# Tuning a minibinder against a LON substrate-binding domain protein

Our target was the LON peptidase substrate-binding domain-containing protein from Actinomycetes.

Target sequence: MASTSVPLTLPVLPLDDEVVLPGMVVPLELSDPEVRAAVEAARAGSSGGKPQVLLVPRLDGSYAAVGALATVEQVGRLADGDPAALVRAVRRVRIGTGTTGPG

Starting binder: GVLYMTVEDDDDEYEEFIAYLIIKKNPDLFKKLAKNLKKILSNGKISKSSKKLLKKLEFYVENKNISDKDKEIIVEDIIEFIEEFIELIEYQ

Backbone model:
């Protein structure tokens, strides 16, 4: 992003079966292609800090208007060998407009 | 493609939505949340009132015969607990 006035826009991952508060660490399974695409988009979009994603609750197929901003802390493998990213929720956020982007 | 969303500052809605999600969608989410919160707070100083509130909320989640009136009280209790937790994390 070269513009100095563009709102922060981040890749979204749904929370279907979890509640996440600031301070929590969440493992994300990178075997899921949707998860992998979002994490890779966050890594490509980072500009000198840790990659960032939005963890957004989804209720009955609809995204909530609130969520948690999280940083990608580690990418590796779980004990069973499955690829995973560890993300840490940093702060609560309100969710604005959605778009589909590269990935 | 990848879904992107814009980010805005949150004032008051997150705690209410989380409480709603726990009560209306899946009360077992509170069990997962409580387990994780206990891990995070194991080295922290948690007030006696917060410990009592956590115990009260665990009882309500395990009791499936909760009236609609009691659910609204529980929502307020969950909101209060989440606010105290966030404040604790912010000031450690």
């Amino acid at each position: 992003m070269a513009s100095t006035s563009v709102p922060l826009t981040l890749p979204v991952l749904p929370l279907d079966d979890e509640v996440v508060l600031p301070g929590m660490v969440v493992p994300l399974e990178l075997s899921d292609p949707e998860v992998r695409a979002a994490v890779e988009a966050a890594r490509a979009g980072s500009s000198g800090g840790k990659p960032q994603v939005l963890l957004v609750p989804r209720l009955d197929g609809s995204y909530a208007a609130v969520g948690a901003l999280a940083t990608v802390e580690q990418v590796g493998r779980l004990a069973d060998g499955d690829p995973a990213a560890l993300v840490r929720a940093v702060r609560r956020v309100r969710i604005g407009t959605g778009t589909t982007g590269p990935g | 493609g990848v879904l992107y969303m814009t980010v805005e500052d949150d004032d008051d809605e997150y705690e209410e939505f989380i409480a709603y999600l726990i009560i209306k969608k899946n009360p077992d989410l509170f069990k997962k949340l409580a387990k994780n919160l206990k891990k995070i707070l194991s080295n922290g100083k948690i007030s006696k009132s917060s410990k009592k509130l956590l115990k009260k909320l665990e009882f309500y989640v395990e009791n499936k015969n909760i009236s609609d009136k009691d659910k609204e009280i529980i929502v307020e209790d969950i909101i209060e607990f989440i606010e105290e937790f966030i404040e604790l994390i912010e000031y450690q």

Every structure and every effect on binding described here came from computation, not from experiment.

## Step 1: Gly1 to Ser, Thr6 to Glu, Tyr14 to Phe

We began at the binder's N-terminal strand, where Gly1 grazed the target and Thr6 made backbone hydrogen bonds with target Gly96 and Thr97. In the binder's first helix, Tyr14 hydrogen-bonded to the backbone of target Val20.

Predicted binding was essentially unchanged, so the starting design remained the current lead. Glu6 kept the backbone pairing, while Phe14 lost the Val20 bond but still lay against target Leu21, Val66 and Arg92. The tyrosine's hydroxyl therefore looked dispensable.

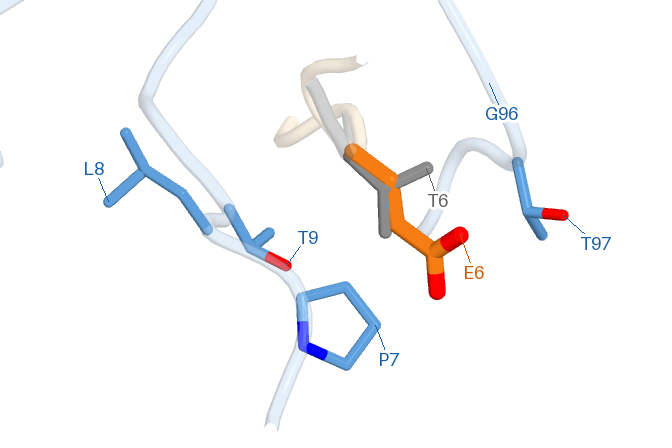
Thr6 to Glu, with the old side chain in gray, the new one in orange and target residues, including Pro7, Gly96 and Thr97, in blue. These views use one predicted model apiece and draw its polar contacts as dashes; some don't hold up in repeat predictions, and the text doesn't count them.

## Step 2: Lys25 to Leu, Leu29 to Met

Binder Lys25 touched target Leu59 and formed a salt bridge with Asp60. Binder Leu29 rested on the target's loop from Asp17 to Val19.

This pair came out ahead in the prediction and was carried forward. Leu25 now met target Glu18 and Val19, Met29 touched only Asp17, and binder Glu8 gained a salt bridge with target Arg94. Covering Val19 with leucine may have been worth more than the old charge pair, though neither mutation was tried alone.

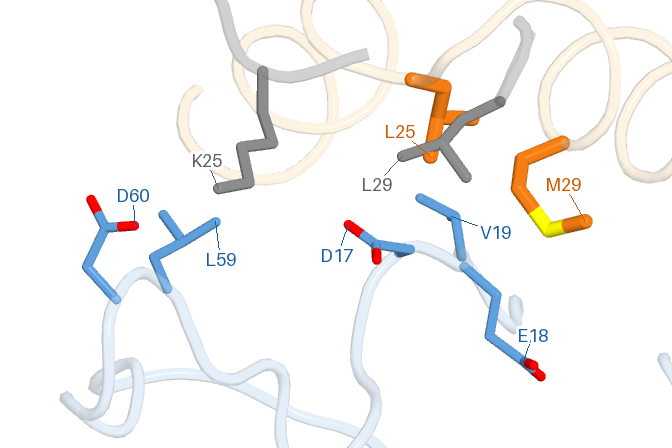
Lys25 to Leu and Leu29 to Met, with target Asp17, Glu18, Val19, Leu59 and Asp60.

## Step 3: Tyr4 to Glu, Tyr14 to Phe, Leu37 to Ala

Binder Tyr4 lay across target Thr9, Leu10, Pro11 and Gly101 and hydrogen-bonded to the Pro102 backbone. The binder's Tyr14 touched target Val66 and Arg92, and its Leu37 touched target Met24.

Predicted binding was weaker, and the current lead stood. Glu4 held its place but lost target Gly101 and Pro102, and Ala37 hardly reached Met24. Since Phe14 had been tolerated earlier, the lost packing at positions 4 and 37 was the likelier cause.

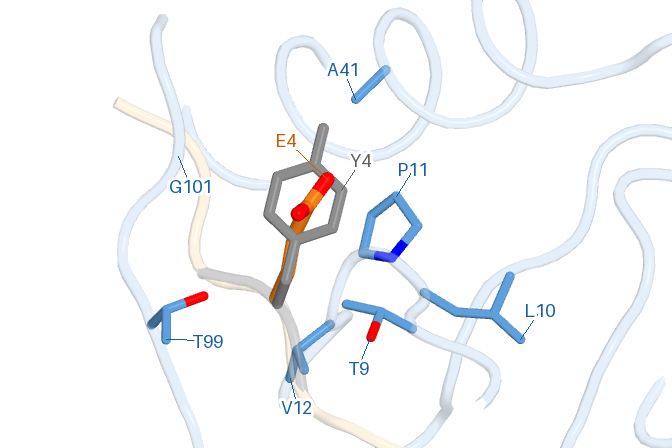
Tyr4 to Glu beside target Thr9, Leu10, Pro11 and Gly101.

## Step 4: Gly1 to Ser, Tyr4 to Glu, Glu8 to Leu

These mutations spanned the binder's strand. Gly1 brushed target Thr100 and Gly101, Tyr4 covered target Pro11, and Glu8 held target Arg94 through both backbone and charge.

The variant came out behind in the prediction and was dropped. Its strand had slipped by two residues: Glu4 paired with target Gly96 and Thr97, formerly the partners of binder Thr6, and binder Val2 left target Pro11, Ala37 and Ala41. Perhaps the tyrosine had helped hold the strand in register, although its loss had caused no slip in step 3.

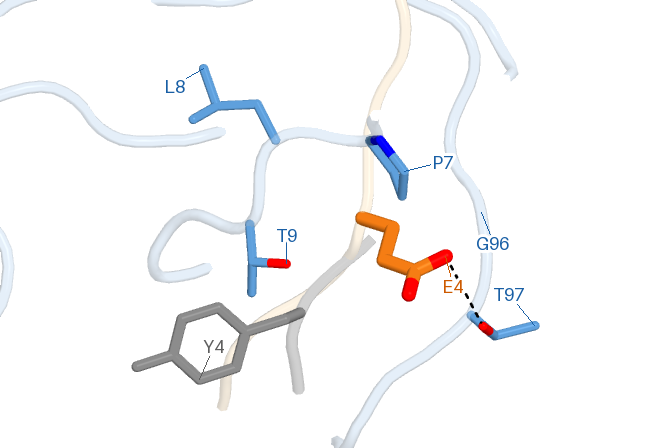
Tyr4 to Glu near target Pro7, Gly96 and Thr97, with the old binder laid onto the new pose.

## Step 5: Ile40 to Gln, Ile89 to Val

Over in the binder's helices, Ile40 leaned on target Met24, while Ile89 only skimmed target Val90.

Here predicted binding was far weaker, and neither mutation was kept. The variant could not be placed reliably, leaving no new contacts to inspect. A polar glutamine was plausibly a poor partner for the oily methionine.

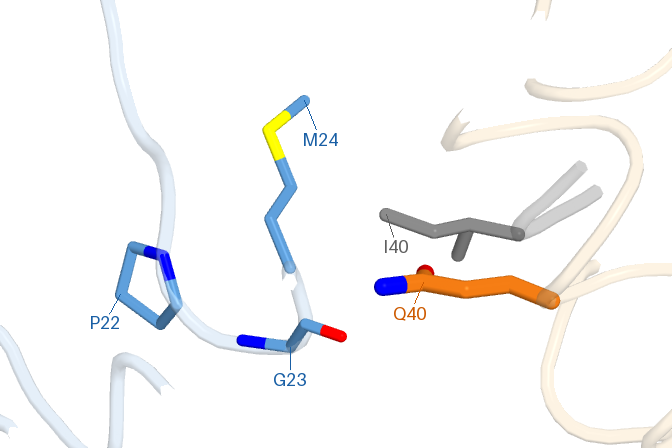
Ile40 to Gln, laid onto the earlier design's pose beside target Pro22, Gly23 and Met24.

## Step 6: Met5 to Ala, Asp11 to Lys, Glu72 to Lys

Binder Met5 reached among target Val12, Tyr63, Ile95 and Thr97. The binder's Asp11 sat against target Arg94, and its Glu72 had no lasting contact.

The combination fell far behind the current lead in the prediction, with no trustworthy bound arrangement. A lysine beside Arg94 could have been repelled, but this step alone could not separate that from the other mutations.

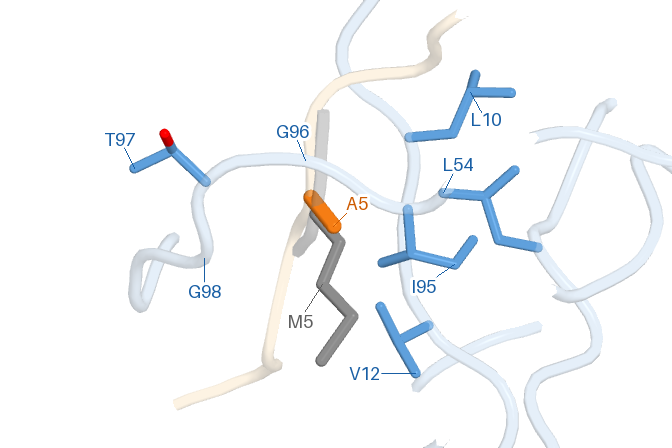
Met5 to Ala among target Leu10, Val12, Ile95 and Thr97.

## Step 7: Leu21 to Ile, Phe85 to Leu

The binder's Leu21 touched target Pro57, and its Phe85 lay over target Gly23.

Predicted binding became much weaker, so both residues stayed as they were. No dependable complex emerged to explain why. Both replacements were hydrophobic, which suggested that shape mattered: isoleucine branches closer to the helix backbone, and leucine lacks phenylalanine's broad face.

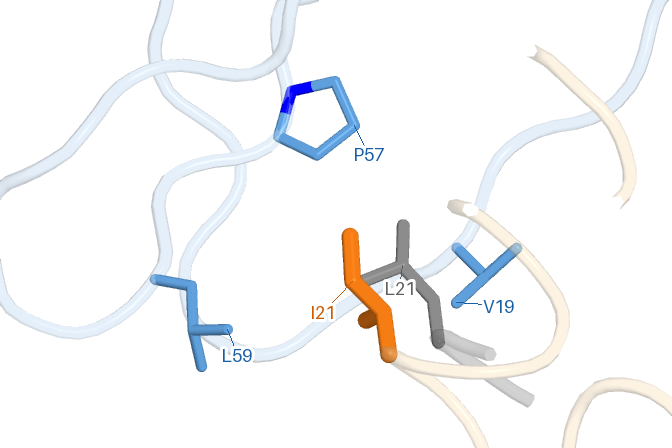
Binder Leu21 to Ile, with target Val19, Pro57 and Leu59.

## Step 8: Gly1 to Ser, Met5 to Ala

Binder Gly1 had only a glancing contact with target Thr100 and Gly101. Binder Met5 paired its backbone with target Leu10 and set its side chain against Val12, Tyr63, Ile95 and Thr97.

Predicted binding was stronger, and this became the current lead. Ser1 still made little contact, and Ala5 kept only the backbone pairing, so the contacts did not explain the gain. A smaller side chain may have let the strand settle more comfortably. In hindsight, the lysines became the likelier culprits in step 6.

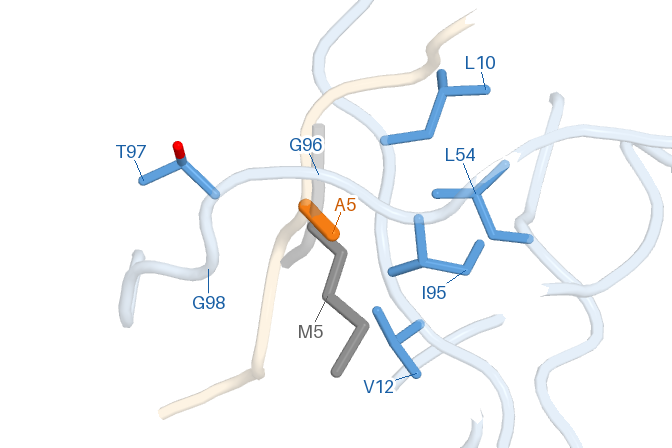
Met5 to Ala, with target Leu10, Val12, Leu54 and Ile95.

## Step 9: Tyr4 to Glu, Thr6 to Glu

On the binder's strand, Tyr4 covered target Thr9 through Pro11, and Thr6 paired with target Gly96 and Thr97.

The prediction put this variant far behind, and it was set aside. The strand had slid again, with Glu4 bonding to target Gly96 and Glu6 to target Arg94, while binder Val2 lost target Ala37 and Ala41. Glutamate favors strands less than tyrosine or threonine, and nearby like charges may have added to the cost.

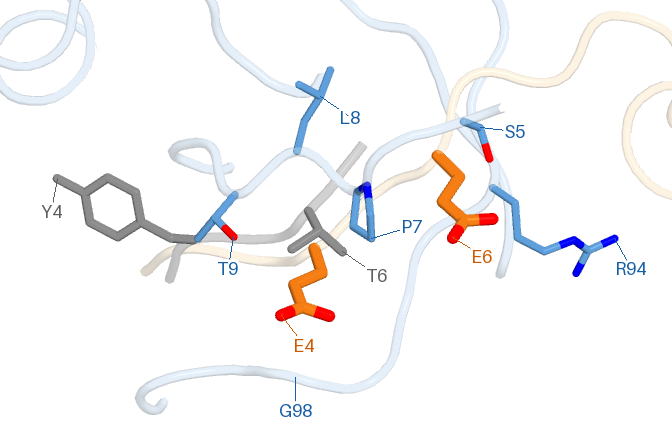
Tyr4 to Glu and Thr6 to Glu near target Pro7, Thr9 and Arg94, with the old binder laid onto the new pose.

## Step 10: Tyr14 to Lys, Asn36 to Asp, Ile40 to Gln

Binder Tyr14 rested against target Val66, Gly67 and Arg92. Binder Asn36 and Ile40 both touched target Met24.

With predicted binding far weaker and no reliable placement, the current lead held. Lysine would have traded a ring for a positive charge beside Arg92, and the other mutations would have made Met24's surroundings more polar. Either could have hurt.

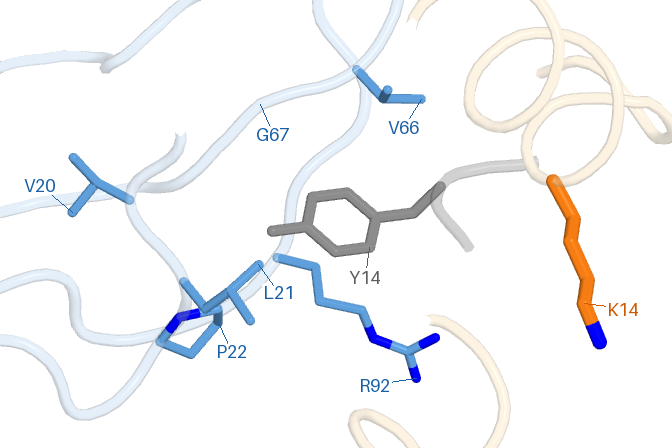
Tyr14 to Lys, laid onto the earlier design's pose near target Val66, Gly67 and Arg92.

## Step 11: Thr6 to Glu, Val7 to Pro

Binder Thr6 bonded to target Gly96 and Thr97. Its neighbor Val7 paired with the backbone of target Leu8 and nestled against Leu54 and Val93.

This variant came out far behind in the prediction and was discarded. No convincing complex was found, but proline was the natural suspect, since it lacks the backbone amide hydrogen used in strand pairing.

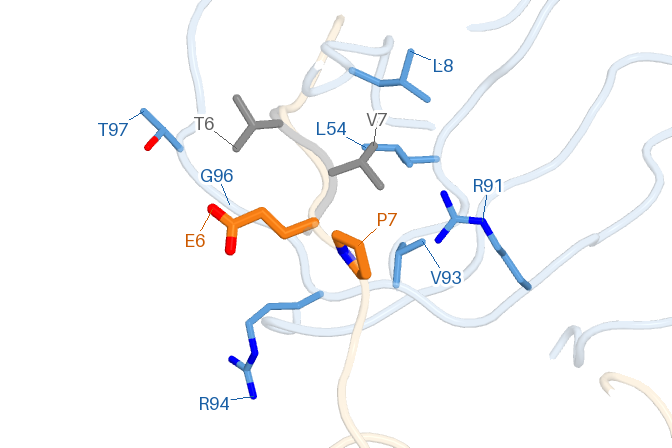
Thr6 to Glu and Val7 to Pro, laid onto the earlier design's pose with target Leu8, Leu54, Val93 and Thr97.

## Step 12: Glu8 to Leu, Phe17 to Asn, Asn26 to Ser

Binder Glu8 paired with the backbone of target Arg94, by now without a salt bridge. The binder's Phe17 touched target Pro57, Ala64 and Val66, while its Asn26 had no regular partner.

The prediction showed stronger binding, and all three mutations entered the current lead. Leu8 kept the backbone bond and added contact with target Ile95, whereas Asn17 touched only Val66. Binder Asp10 and Asp11 gained salt bridges with target Arg94 and Arg92, respectively. A better-seated loop may have outweighed the lost ring, though no single mutation could be credited.

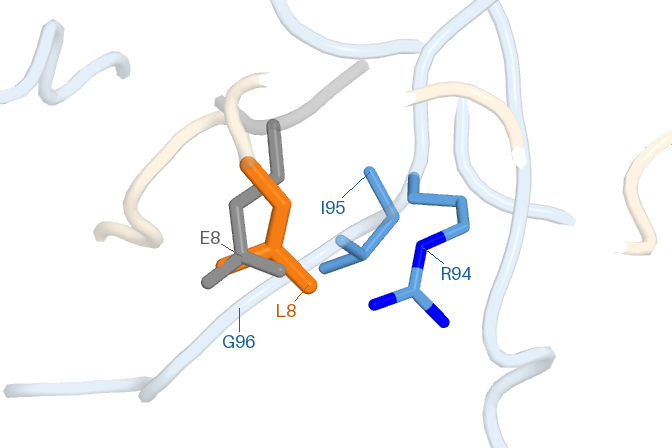
Glu8 to Leu beside target Arg94, Ile95 and Gly96.

## Step 13: Thr6 to Glu, Val61 to Ala

Binder Thr6 still paired with target Gly96 and Thr97. Val61, in the binder's third helix, made no consistent target contact.

Predicted binding was far weaker, and the current lead was retained. With no reliable complex, the reason remained uncertain. Alanine might have loosened the binder's own fold, or Glu6, tolerated in step 1, might have suited this later design less well.

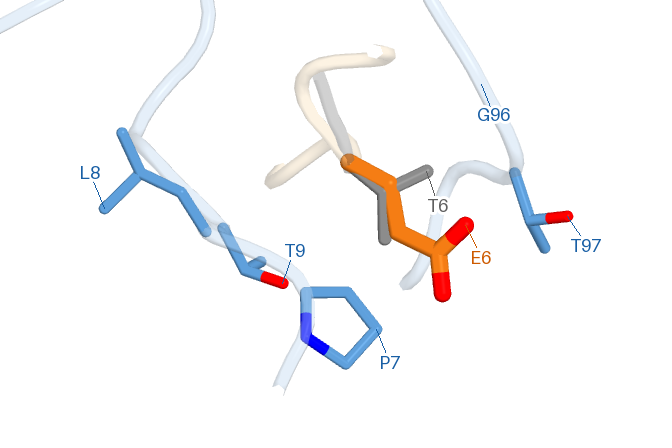
Thr6 to Glu, with target Pro7, Thr9, Gly96 and Thr97.

## Step 14: Thr6 to Glu, Tyr14 to Phe, Asn36 to Leu

Alongside the strand-pairing Thr6, this step changed binder Tyr14, which touched target Val66 and Arg92, and binder Asn36, which touched target Met24.

The result trailed the current lead by a wide margin in the prediction and could not be positioned with confidence. Glu6 and Phe14 had been tolerated together in step 1, so suspicion fell on Leu36 or on the changed background.

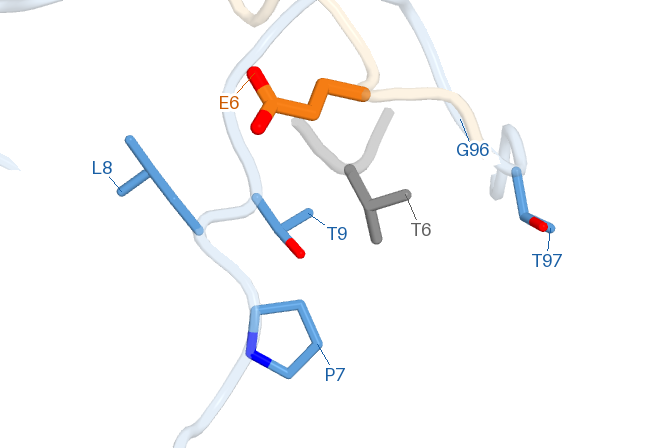
Thr6 to Glu, laid onto the earlier design's pose beside target Pro7, Gly96 and Thr97.

## Step 15: Leu37 to Lys, Ile89 to Leu

Binder Leu37 lay against target Met24, and binder Ile89 against target Pro22.

Much weaker predicted binding ruled this pair out, and no clear bound arrangement appeared. Putting lysine's charge into a hydrophobic contact seemed the likelier problem, although the change of shape at position 89 could have contributed.

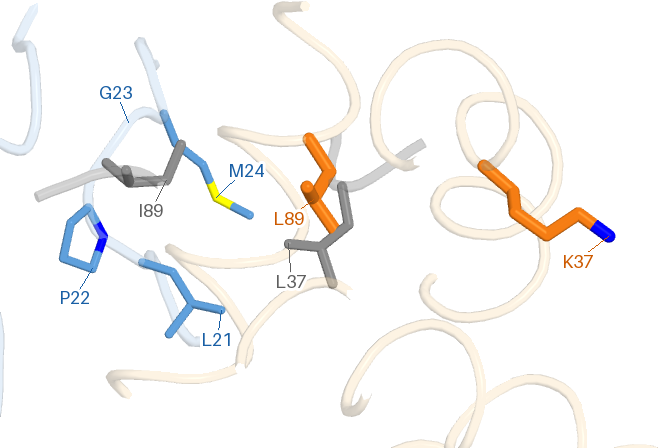
Leu37 to Lys and Ile89 to Leu, laid onto the earlier design's pose along target Leu21 through Met24.

## Step 16: Tyr4 to Glu, Thr6 to Glu, Tyr14 to Phe

In the binder, Tyr4 covered target Thr9 through Pro11, Thr6 paired with target Gly96 and Thr97, and Tyr14 met target Val66 and Arg92.

The variant came out behind in the prediction and was not kept. Glu6 formed a salt bridge with target Arg94, and Phe14 added target Leu21, Pro22 and Gly67. But the strand had shifted, pulling binder Val2 off target Pro11, Ala37 and Ala41, and the new contacts apparently could not compensate.

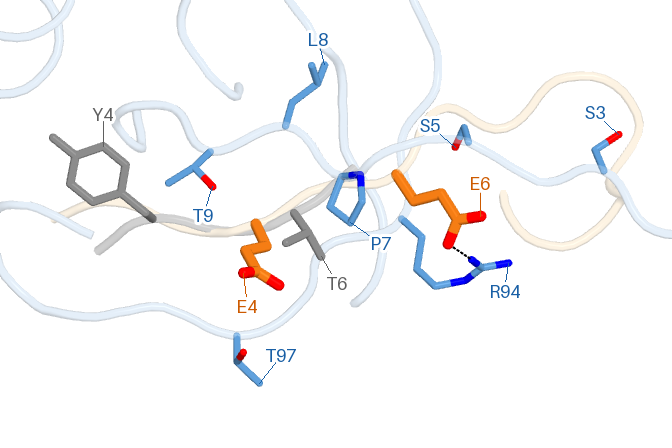
Tyr4 to Glu and Thr6 to Glu near target Pro7, Arg94 and Thr97, with the old binder laid onto the new pose.

## The final design and what the predictions favored

The best design overall came from step 12, and its predicted binding was far stronger than the starting design's, with a confidently modelled interface. It carried Gly1 to Ser, Met5 to Ala, Glu8 to Leu, Phe17 to Asn, Lys25 to Leu, Asn26 to Ser and Leu29 to Met.

Final binder: SVLYATVLDDDDEYEENIAYLIIKLSPDMFKKLAKNLKKILSNGKISKSSKKLLKKLEFYVENKNISDKDKEIIVEDIIEFIEEFIELIEYQ

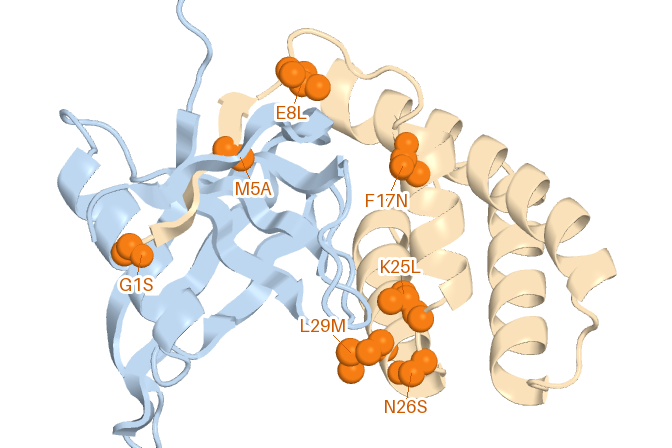
The final complex, with the target in pale blue, the binder in pale orange and side chains that differ from the start as orange spheres.

So what did this target want? Mutations always came in groups, so the preferences at single positions were inferences. Above all, the predictions favored binder residues 2 to 8 paired in register between the target's segments Leu8 to Val12 and Arg94 to Gly101. That meant compact hydrophobic valines at positions 2 and 7, an aromatic tyrosine at 4, a small residue at 5, threonine at 6 and leucine at 8.

Beyond the strand, they favored acidic binder residues at 10, 11, 15 and 90 facing target Arg92 and Arg94, and a ring at 14 against target Val66. Hydrophobic binder side chains did much of the rest: Leu21 on target Pro57, Leu25 on target Val19, and Leu33, Leu37, Ile40, Phe85, Ile86 and Ile89 around target Leu21 through Met24.

The predictions argued against glutamate at binder position 4, proline within the strand, lysine near the target's arginines, and smaller or more polar replacements around target Met24. Glutamate at 6 was at best neutral, and even conservative swaps at binder positions 21 and 85, made together, were costly.